# Designing a minibinder for a DUF655 domain-containing protein

The target is a DUF655 domain-containing protein: MFKENSAIILDFLPTGYASGFKKEPVAQAIGEDFLTLLELTPKPNVSFSLREKVYIGKDERDKVQFIKGRITFDKLTATARNELEAYVKDRVQEQEAKYVEFFNKAGPITVRQHSLELLPNIGKKHMWDIINARDKKPFESFKDIEQRVALMPDPRKVVIERMMDEFKGGEKYYLFIRPPAPKTEQHEGRFGGSRPFQNRDRGFRRR

The starting minibinder is: NNRPVTDEEYFRLDRVLKNAISVMKAAREGMDAVYAAGRAGTPAGKELLIELSDLYDDASEIRDLTIEAMD

Computed backbone of the complex, before any changes:
Amino acid sequence: MFKENSAIILDFLPTGYASGFKKEPVAQAIGEDFLTLLELTPKPNVSFSLREKVYIGKDERDKVQFIKGRITFDKLTATARNELEAYVKDRVQEQEAKYVEFFNKAGPITVRQHSLELLPNIGKKHMWDIINARDKKPFESFKDIEQRVALMPDPRKVVIERMMDEFKGGEKYYLFIRPPAPKTEQHEGRFGGSRPFQNRDRGFRRR
Amino acid sequence: NNRPVTDEEYFRLDRVLKNAISVMKAAREGMDAVYAAGRAGTPAGKELLIELSDLYDDASEIRDLTIEAMD
Repeated sequence: MFKENSAIILDFLPTGYASGFKKEPVAQAIGEDFLTLLELTPKPNVSFSLREKVYIGKDERDKVQFIKGRITFDKLTATARNELEAYVKDRVQEQEAKYVEFFNKAGPITVRQHSLELLPNIGKKHMWDIINARDKKPFESFKDIEQRVALMPDPRKVVIERMMDEFKGGEKYYLFIRPPAPKTEQHEGRFGGSRPFQNRDRGFRRR
Repeated sequence: NNRPVTDEEYFRLDRVLKNAISVMKAAREGMDAVYAAGRAGTPAGKELLIELSDLYDDASEIRDLTIEAMD
């Protein structure tokens, strides 16, 4: 499994979730490497600012004690959801070449469905217009896409909207982020072993 | 990949889940103990905190993957 080396703080709850059993500090964050939504626990007496970048790699950490796990979009606070969207907008702007490359390289998923058609407001006509335009000359920027493809919705907004949809989960295919954690995740629900187990010597594969 | 888990598979996965949570608790208790002893700034304490933090993170990933597999 690939692990995040850094994350951006989306919200910080110094006394934990209002509905939580324990009153422990928790931060909601997005990993910068794989766009994983995470819960983080600070080191003692540490607090976070919104949009602060924190190290969560394997070396000595200065502010994060441990990663509690992945979380779903619906577990994010309203503040965290706003900050996530702001982060996504900034990332798409700052990494324009990467997202333009999606338009240059996007291919079919199945014989009947093209990955470009998964983008909001992009139908088969837009798809063919994009493909024909990129075959003549690769796109250089979002502006280039918008100028060369007739009636093209703003490609920047299209990418941002699709990324936000992907964070919410329930997509059949993912273009920009890894599939999110399952919706039924209830990690705080501490299980006292609802069913007995026999001792097993092998539950995992050696890799 | 869409096949429901059997009762036996669920039973075994629930045990893995329980063990992962137990490891997470032990790792956190160890980290708390290093801080409580005032050893977090020592070379040995720093190394122990790194190892316990890694242990916690690995166990938390196992917990998440196990829940996903039980789904």

All structures and binding outcomes here are computer predictions, not measurements.

## The two helices of the binder

What happens with isoleucine in place of the binder's Arg63 and phenylalanine in place of its Leu65?

Predicted affinity falls, and the starting design remains the current lead. Both positions lie in helix 2, where Arg63 hydrogen-bonds to the backbone of target Lys68 and Leu65 rests against target Met1. The candidate cannot be placed reliably on the target, so its contacts are unknown. An isoleucine side chain cannot make that hydrogen bond, but either mutation could be responsible.

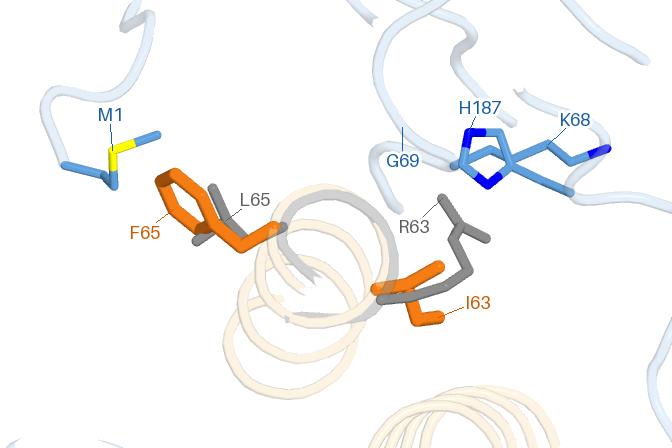
Isoleucine in place of binder Arg63 and phenylalanine in place of Leu65, overlaid on the earlier pose, with old side chains gray, new ones orange and target Met1, Lys68, Gly69 and His187 blue. Throughout, dashed lines are the polar contacts of just the one model drawn; the text counts only contacts that most of the models share.

How does the binder fare with isoleucine in place of Asp14, in helix 1?

Predicted affinity holds about level, and the mutation is not kept. Neither side chain has a lasting contact with the target. The binder shifts and its Ile67 comes to lie against target Pro182, with no evident benefit.

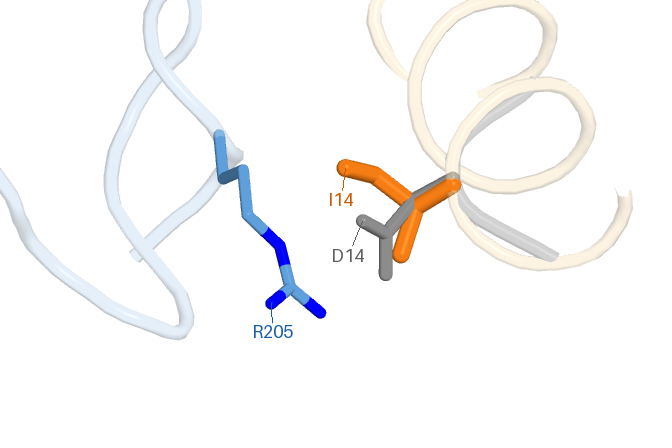
Isoleucine in place of binder Asp14, with target Arg205 and the old binder overlaid on the new pose.

What about proline in place of the binder's neighboring Arg15?

There is little change in predicted affinity, so the current lead stays. Position 15 makes no consistent target contact before or after, although the binder moves. Proline lacks a backbone amide hydrogen and often disrupts helices, but no such cost shows here.

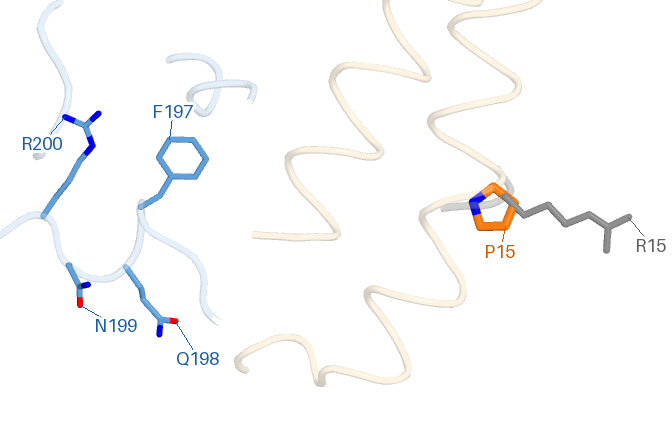
Proline in place of binder Arg15, with target Phe197, Gln198, Asn199 and Arg200.

What does tryptophan in place of binder Arg63 do on its own?

This candidate is expected to be a weaker binder and is set aside. No dependable model of its complex emerges. Arginine's long, flexible side chain can donate a hydrogen bond to the backbone of target Lys68, and a bulky, rigid indole may be unable to do so from the same spot. Losing that bond would also fit the earlier result with isoleucine.

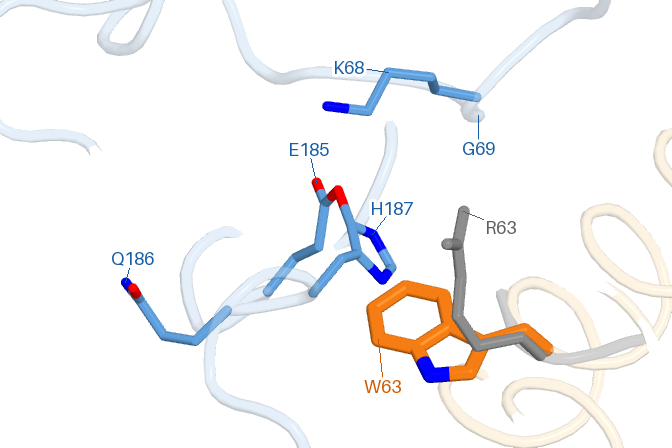
Tryptophan in place of binder Arg63, overlaid on the earlier pose, with target Lys68, Gly69, Glu185, Gln186 and His187.

How does serine in place of the binder's Ala37 affect the prediction?

Predicted affinity stays much the same, and alanine is retained. This helix 1 position has no stable contact with the target in either form, so the added hydroxyl apparently finds no partner there. The binder settles differently, which the contacts do not explain.

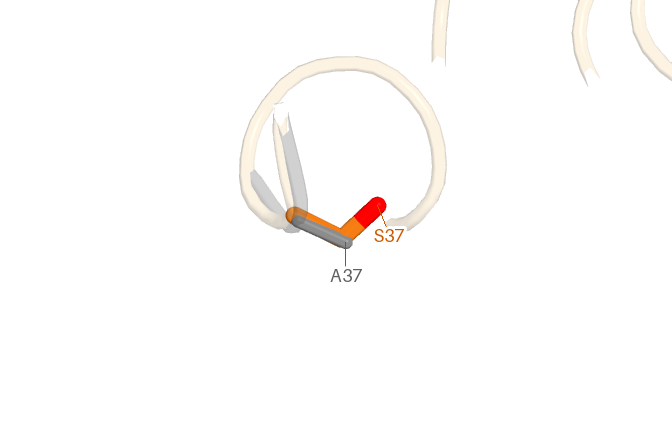
Serine in place of binder Ala37, with the old binder overlaid on the new pose and no target residue near enough to draw.

What follows from isoleucine in place of binder Arg15 together with serine in place of Ile67?

The candidate is expected to bind about as well as the current lead, and neither mutation is carried forward. In the lead, Arg15 has no regular partner and Ile67, in helix 2, only grazes target His187, so there may be little to lose. That reading is tentative, because the candidate's position on the target is uncertain.

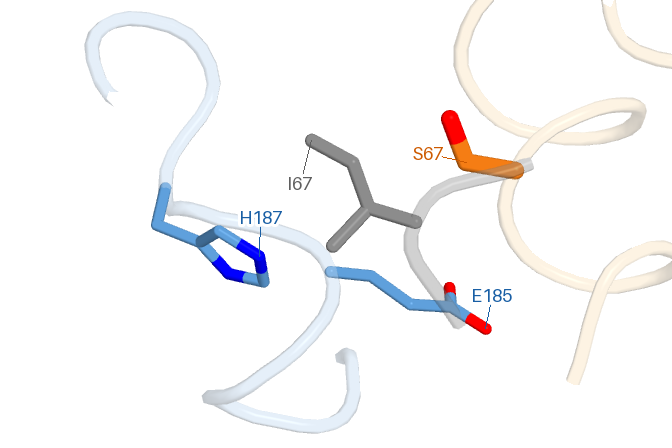
Serine in place of binder Ile67, with target Glu185 and His187.

## Along the target strand from Gln65 to Arg70

What is the effect of tyrosine in place of Asp54 and glutamate in place of Asp64, both in the binder's helix 2?

Predicted affinity is essentially unchanged, and the starting design stays in the lead. Binder Asp54 only brushes target Lys58, whereas tyrosine lies against it and hydrogen-bonds to the backbone of target Lys58 and Asp59. Binder Asp64 scarcely reaches target Gly69 and Arg70. Glutamate packs against both and against target Phe2, forming a salt bridge with Arg70 and a hydrogen bond to its backbone.

The binder also shifts, taking its Arg28 away from the like charge of target Lys22. These contacts look favorable and do not explain the flat result: a fuller interface need not be predicted to bind more tightly.

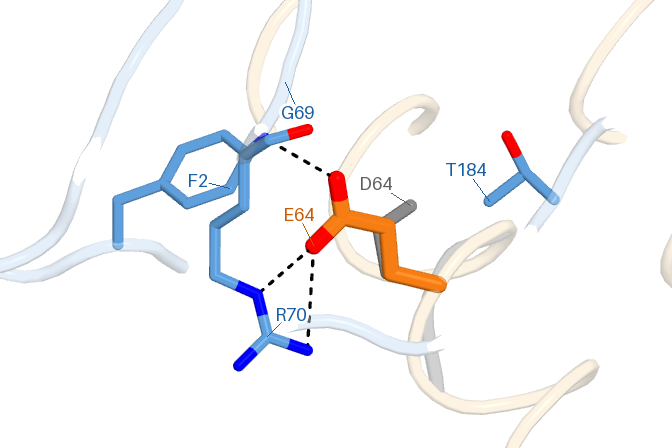
Glutamate in place of binder Asp64, with target Phe2, Gly69, Arg70 and Thr184 and the old binder overlaid on the new pose.

What happens with leucine in place of binder Phe11 and glutamate in place of Asp64?

Predicted affinity rises, and this candidate becomes the current lead with both mutations. In helix 1, Phe11 leans on target Arg195 and Phe197, while leucine keeps no steady contact. With the binder repositioned, its Glu64 again packs against target Arg70, pairs with its charge and hydrogen-bonds to its backbone.

Glutamate's extra methylene plausibly supplies reach that aspartate lacks. However, the same mutation brings no net gain in the previous candidate, and neither mutation is tested alone, so the credit belongs to the pair.

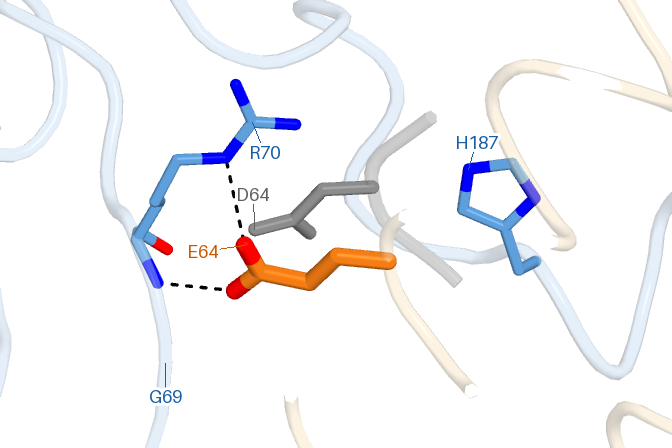
Glutamate in place of binder Asp64, with target Gly69, Arg70 and His187.

How does this lead respond to alanine in place of Asp14 and tyrosine in place of Ser60?

Predicted affinity falls sharply, and both mutations are dropped. Binder Asp14 has no lasting target contact, but Ser60, in helix 2, hydrogen-bonds to the backbone of target Lys68. The candidate has no trustworthy bound arrangement. Since position 14 tolerates isoleucine in an earlier candidate, tyrosine is the likelier cause, perhaps because its ring cannot fit so near the strand.

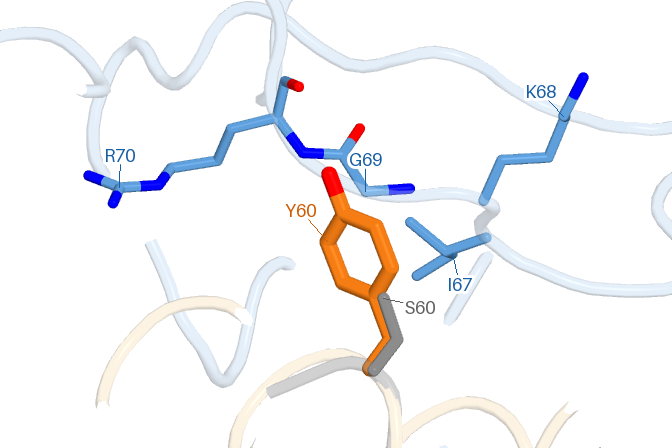
Tyrosine in place of binder Ser60, overlaid on the earlier pose, with target Ile67, Lys68, Gly69 and Arg70.

What comes of valine in place of Glu61 and tyrosine in place of Met70, in the binder's helix 2?

The result is expected to be a weaker binder, so the current lead stands. In the lead, Glu61 makes only glancing contact with target Phe2 and Lys3, and Met70 has no consistent partner. These sparse contacts explain little, and the candidate's own cannot be modelled with confidence. Valine removes a negative charge near a target lysine and suits helices poorly, but its effect cannot be separated from tyrosine's.

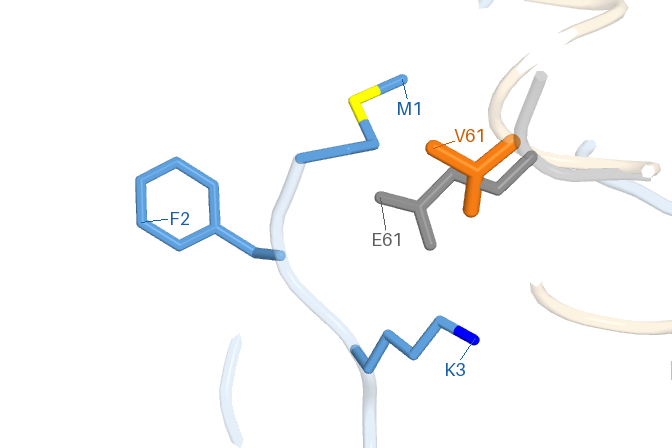
Valine in place of binder Glu61, with target Met1, Phe2 and Lys3.

## Between target Arg61 and Ile67

What does glutamate in place of the binder's Asp57 do?

Predicted affinity rises greatly, making this candidate the current lead. From helix 2, Asp57 forms a salt bridge with target Arg61, touches target Ile67 and hydrogen-bonds to that residue's backbone. Glutamate preserves all of this and also packs against target Phe66.

As the binder shifts, its Ile21 meets target Glu188, and its Tyr35 gains packing and a hydrogen bond with target Gln65. Binder Ile50 loses touch with target Glu60. The longer acid seems to keep the polar anchor while letting helix 1 settle more favorably.

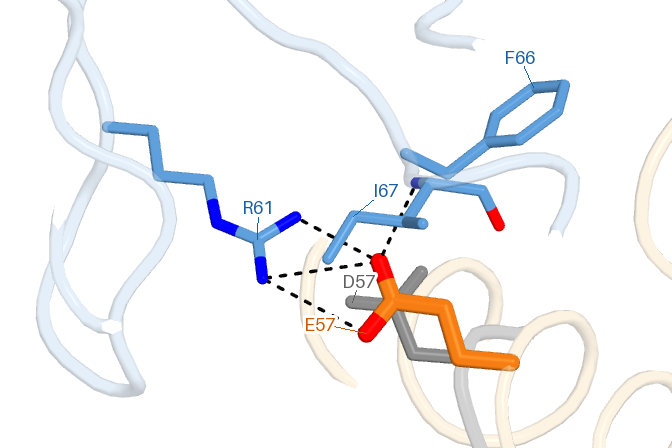
Glutamate in place of binder Asp57, with target Arg61, Phe66 and Ile67.

And what does leucine in place of the binder's Glu57 do?

This candidate is expected to be a far weaker binder, so glutamate stays. No reliable placement is found for it. Leucine offers hydrophobic surface, but its side chain can neither pair with target Arg61 nor hydrogen-bond to the backbone of target Ile67. Both acids make those interactions, which suggests that the carboxylate matters and that glutamate presents it better.

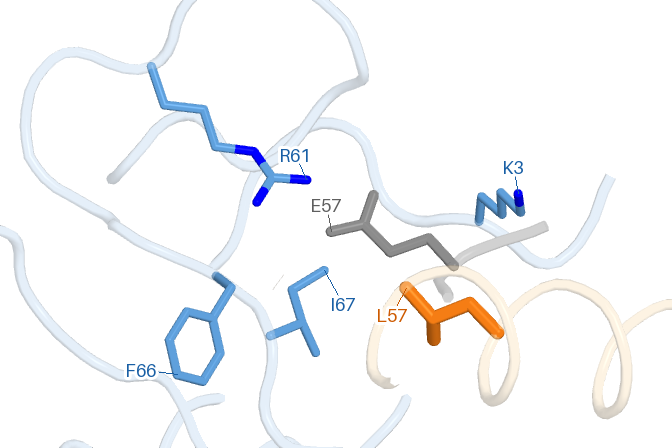
Leucine in place of binder Glu57, with target Lys3, Arg61, Phe66 and Ile67.

## Around target Gln65 and Phe66

How does the binder fare with arginine in place of Tyr35 and aspartate in place of Ser60?

Predicted affinity falls steeply, leaving the current lead unchanged. Binder Tyr35 lies against target Pro44 and Gln65 and hydrogen-bonds to the latter, while Ser60 bonds to the backbone of target Lys68. How the candidate sits is unclear. Arginine may be a poor substitute for the ring's packing, and aspartate puts a charge near the strand without serine's ability to donate a hydrogen bond. Either or both could account for the loss.

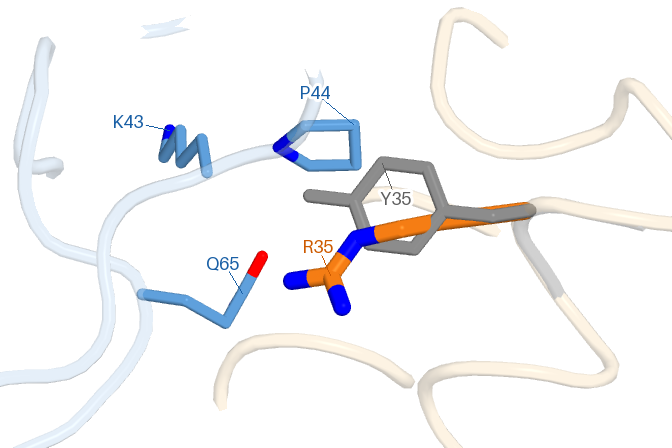
Arginine in place of binder Tyr35, overlaid on the earlier pose, with target Lys43, Pro44 and Gln65.

What is the effect of threonine in place of Met31, in the binder's helix 1?

Predicted affinity hardly moves, and methionine is kept. Both side chains nestle against target Gln65 and Phe66, so the smaller one appears sufficient. Elsewhere, binder Ser53 gains contact with target Phe66 as binder Glu57 loses it, and binder Arg28 approaches the like charge of target Lys22. These changes may roughly cancel.

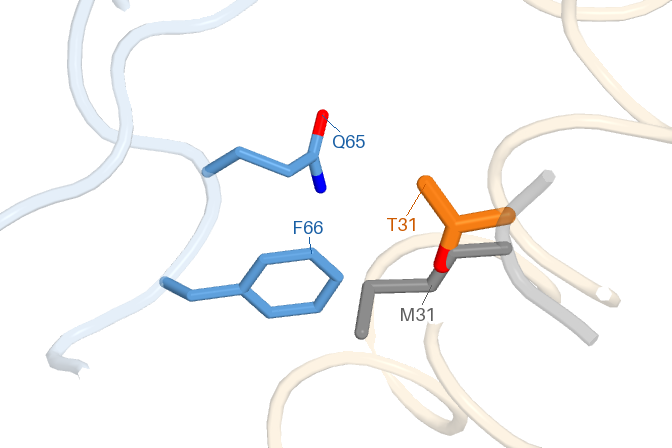
Threonine in place of binder Met31, with target Gln65 and Phe66.

What happens with lysine in place of Ile21 and isoleucine in place of Arg28, in the same binder helix?

Predicted affinity falls, and neither mutation is adopted. Binder Ile21 rests on target Glu188, whereas lysine finds no lasting partner. Isoleucine at position 28 keeps arginine's packing against target Phe66 but gives up its salt bridge with target Glu24. The binder also shifts, and its Glu64 no longer packs against target Arg70. Any of these losses could contribute.

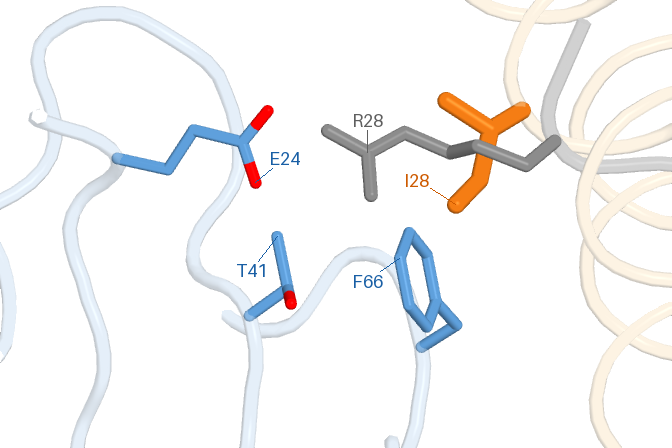
Isoleucine in place of binder Arg28, with target Glu24, Thr41 and Phe66.

## The whole interface

The best design overall carries leucine in place of Phe11, glutamate in place of Asp57 and glutamate in place of Asp64. It is expected to be a far stronger binder than the starting design, and its interface is modelled with confidence.

Its sequence is: NNRPVTDEEYLRLDRVLKNAISVMKAAREGMDAVYAAGRAGTPAGKELLIELSDLYEDASEIRELTIEAMD

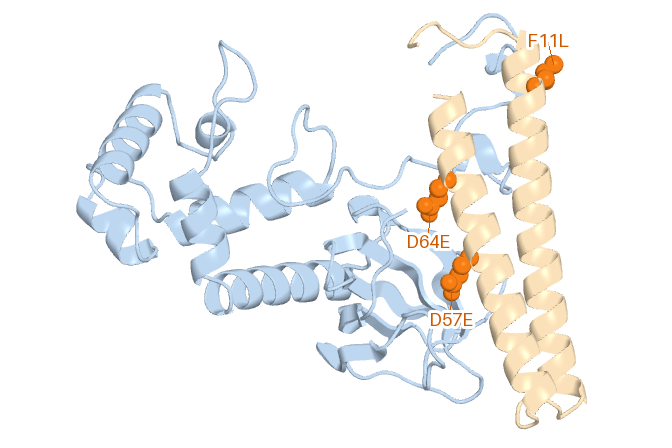
The final complex, with the target pale blue, the binder pale orange and the side chains that differ from the start shown as orange spheres.

The predictions favor a binder that lays helix 2 along the target's Gln65 to Arg70 strand and hydrogen-bonds to its backbone. The clearest preference is for glutamate at binder position 57, linking target Arg61 with the backbone of target Ile67. Binder Glu64 and Glu68 complement target Arg70, although the gain with Glu64 appears only alongside Leu11. Position 60 seems to suit a small hydroxyl side chain. Position 63 favors arginine, which in the final complex forms a salt bridge with target Glu188.

In helix 1, the favored design has hydrophobic Ile21 against target Glu188, positively charged Arg28 paired with target Glu24, and aromatic Tyr35 over target Pro44 and Gln65. The mutations at these positions all come in pairs, so each preference is tentative. Binder position 31 accepts methionine or threonine, and positions 14, 15 and 37 tolerate the single mutations tried.

The predictions argue against replacing the acid at binder position 57 or the arginine at 63 with a hydrophobic residue. Less certainly, they disfavor bulk or negative charge at position 60 and giving up the polar contacts of binder Arg28 and Tyr35.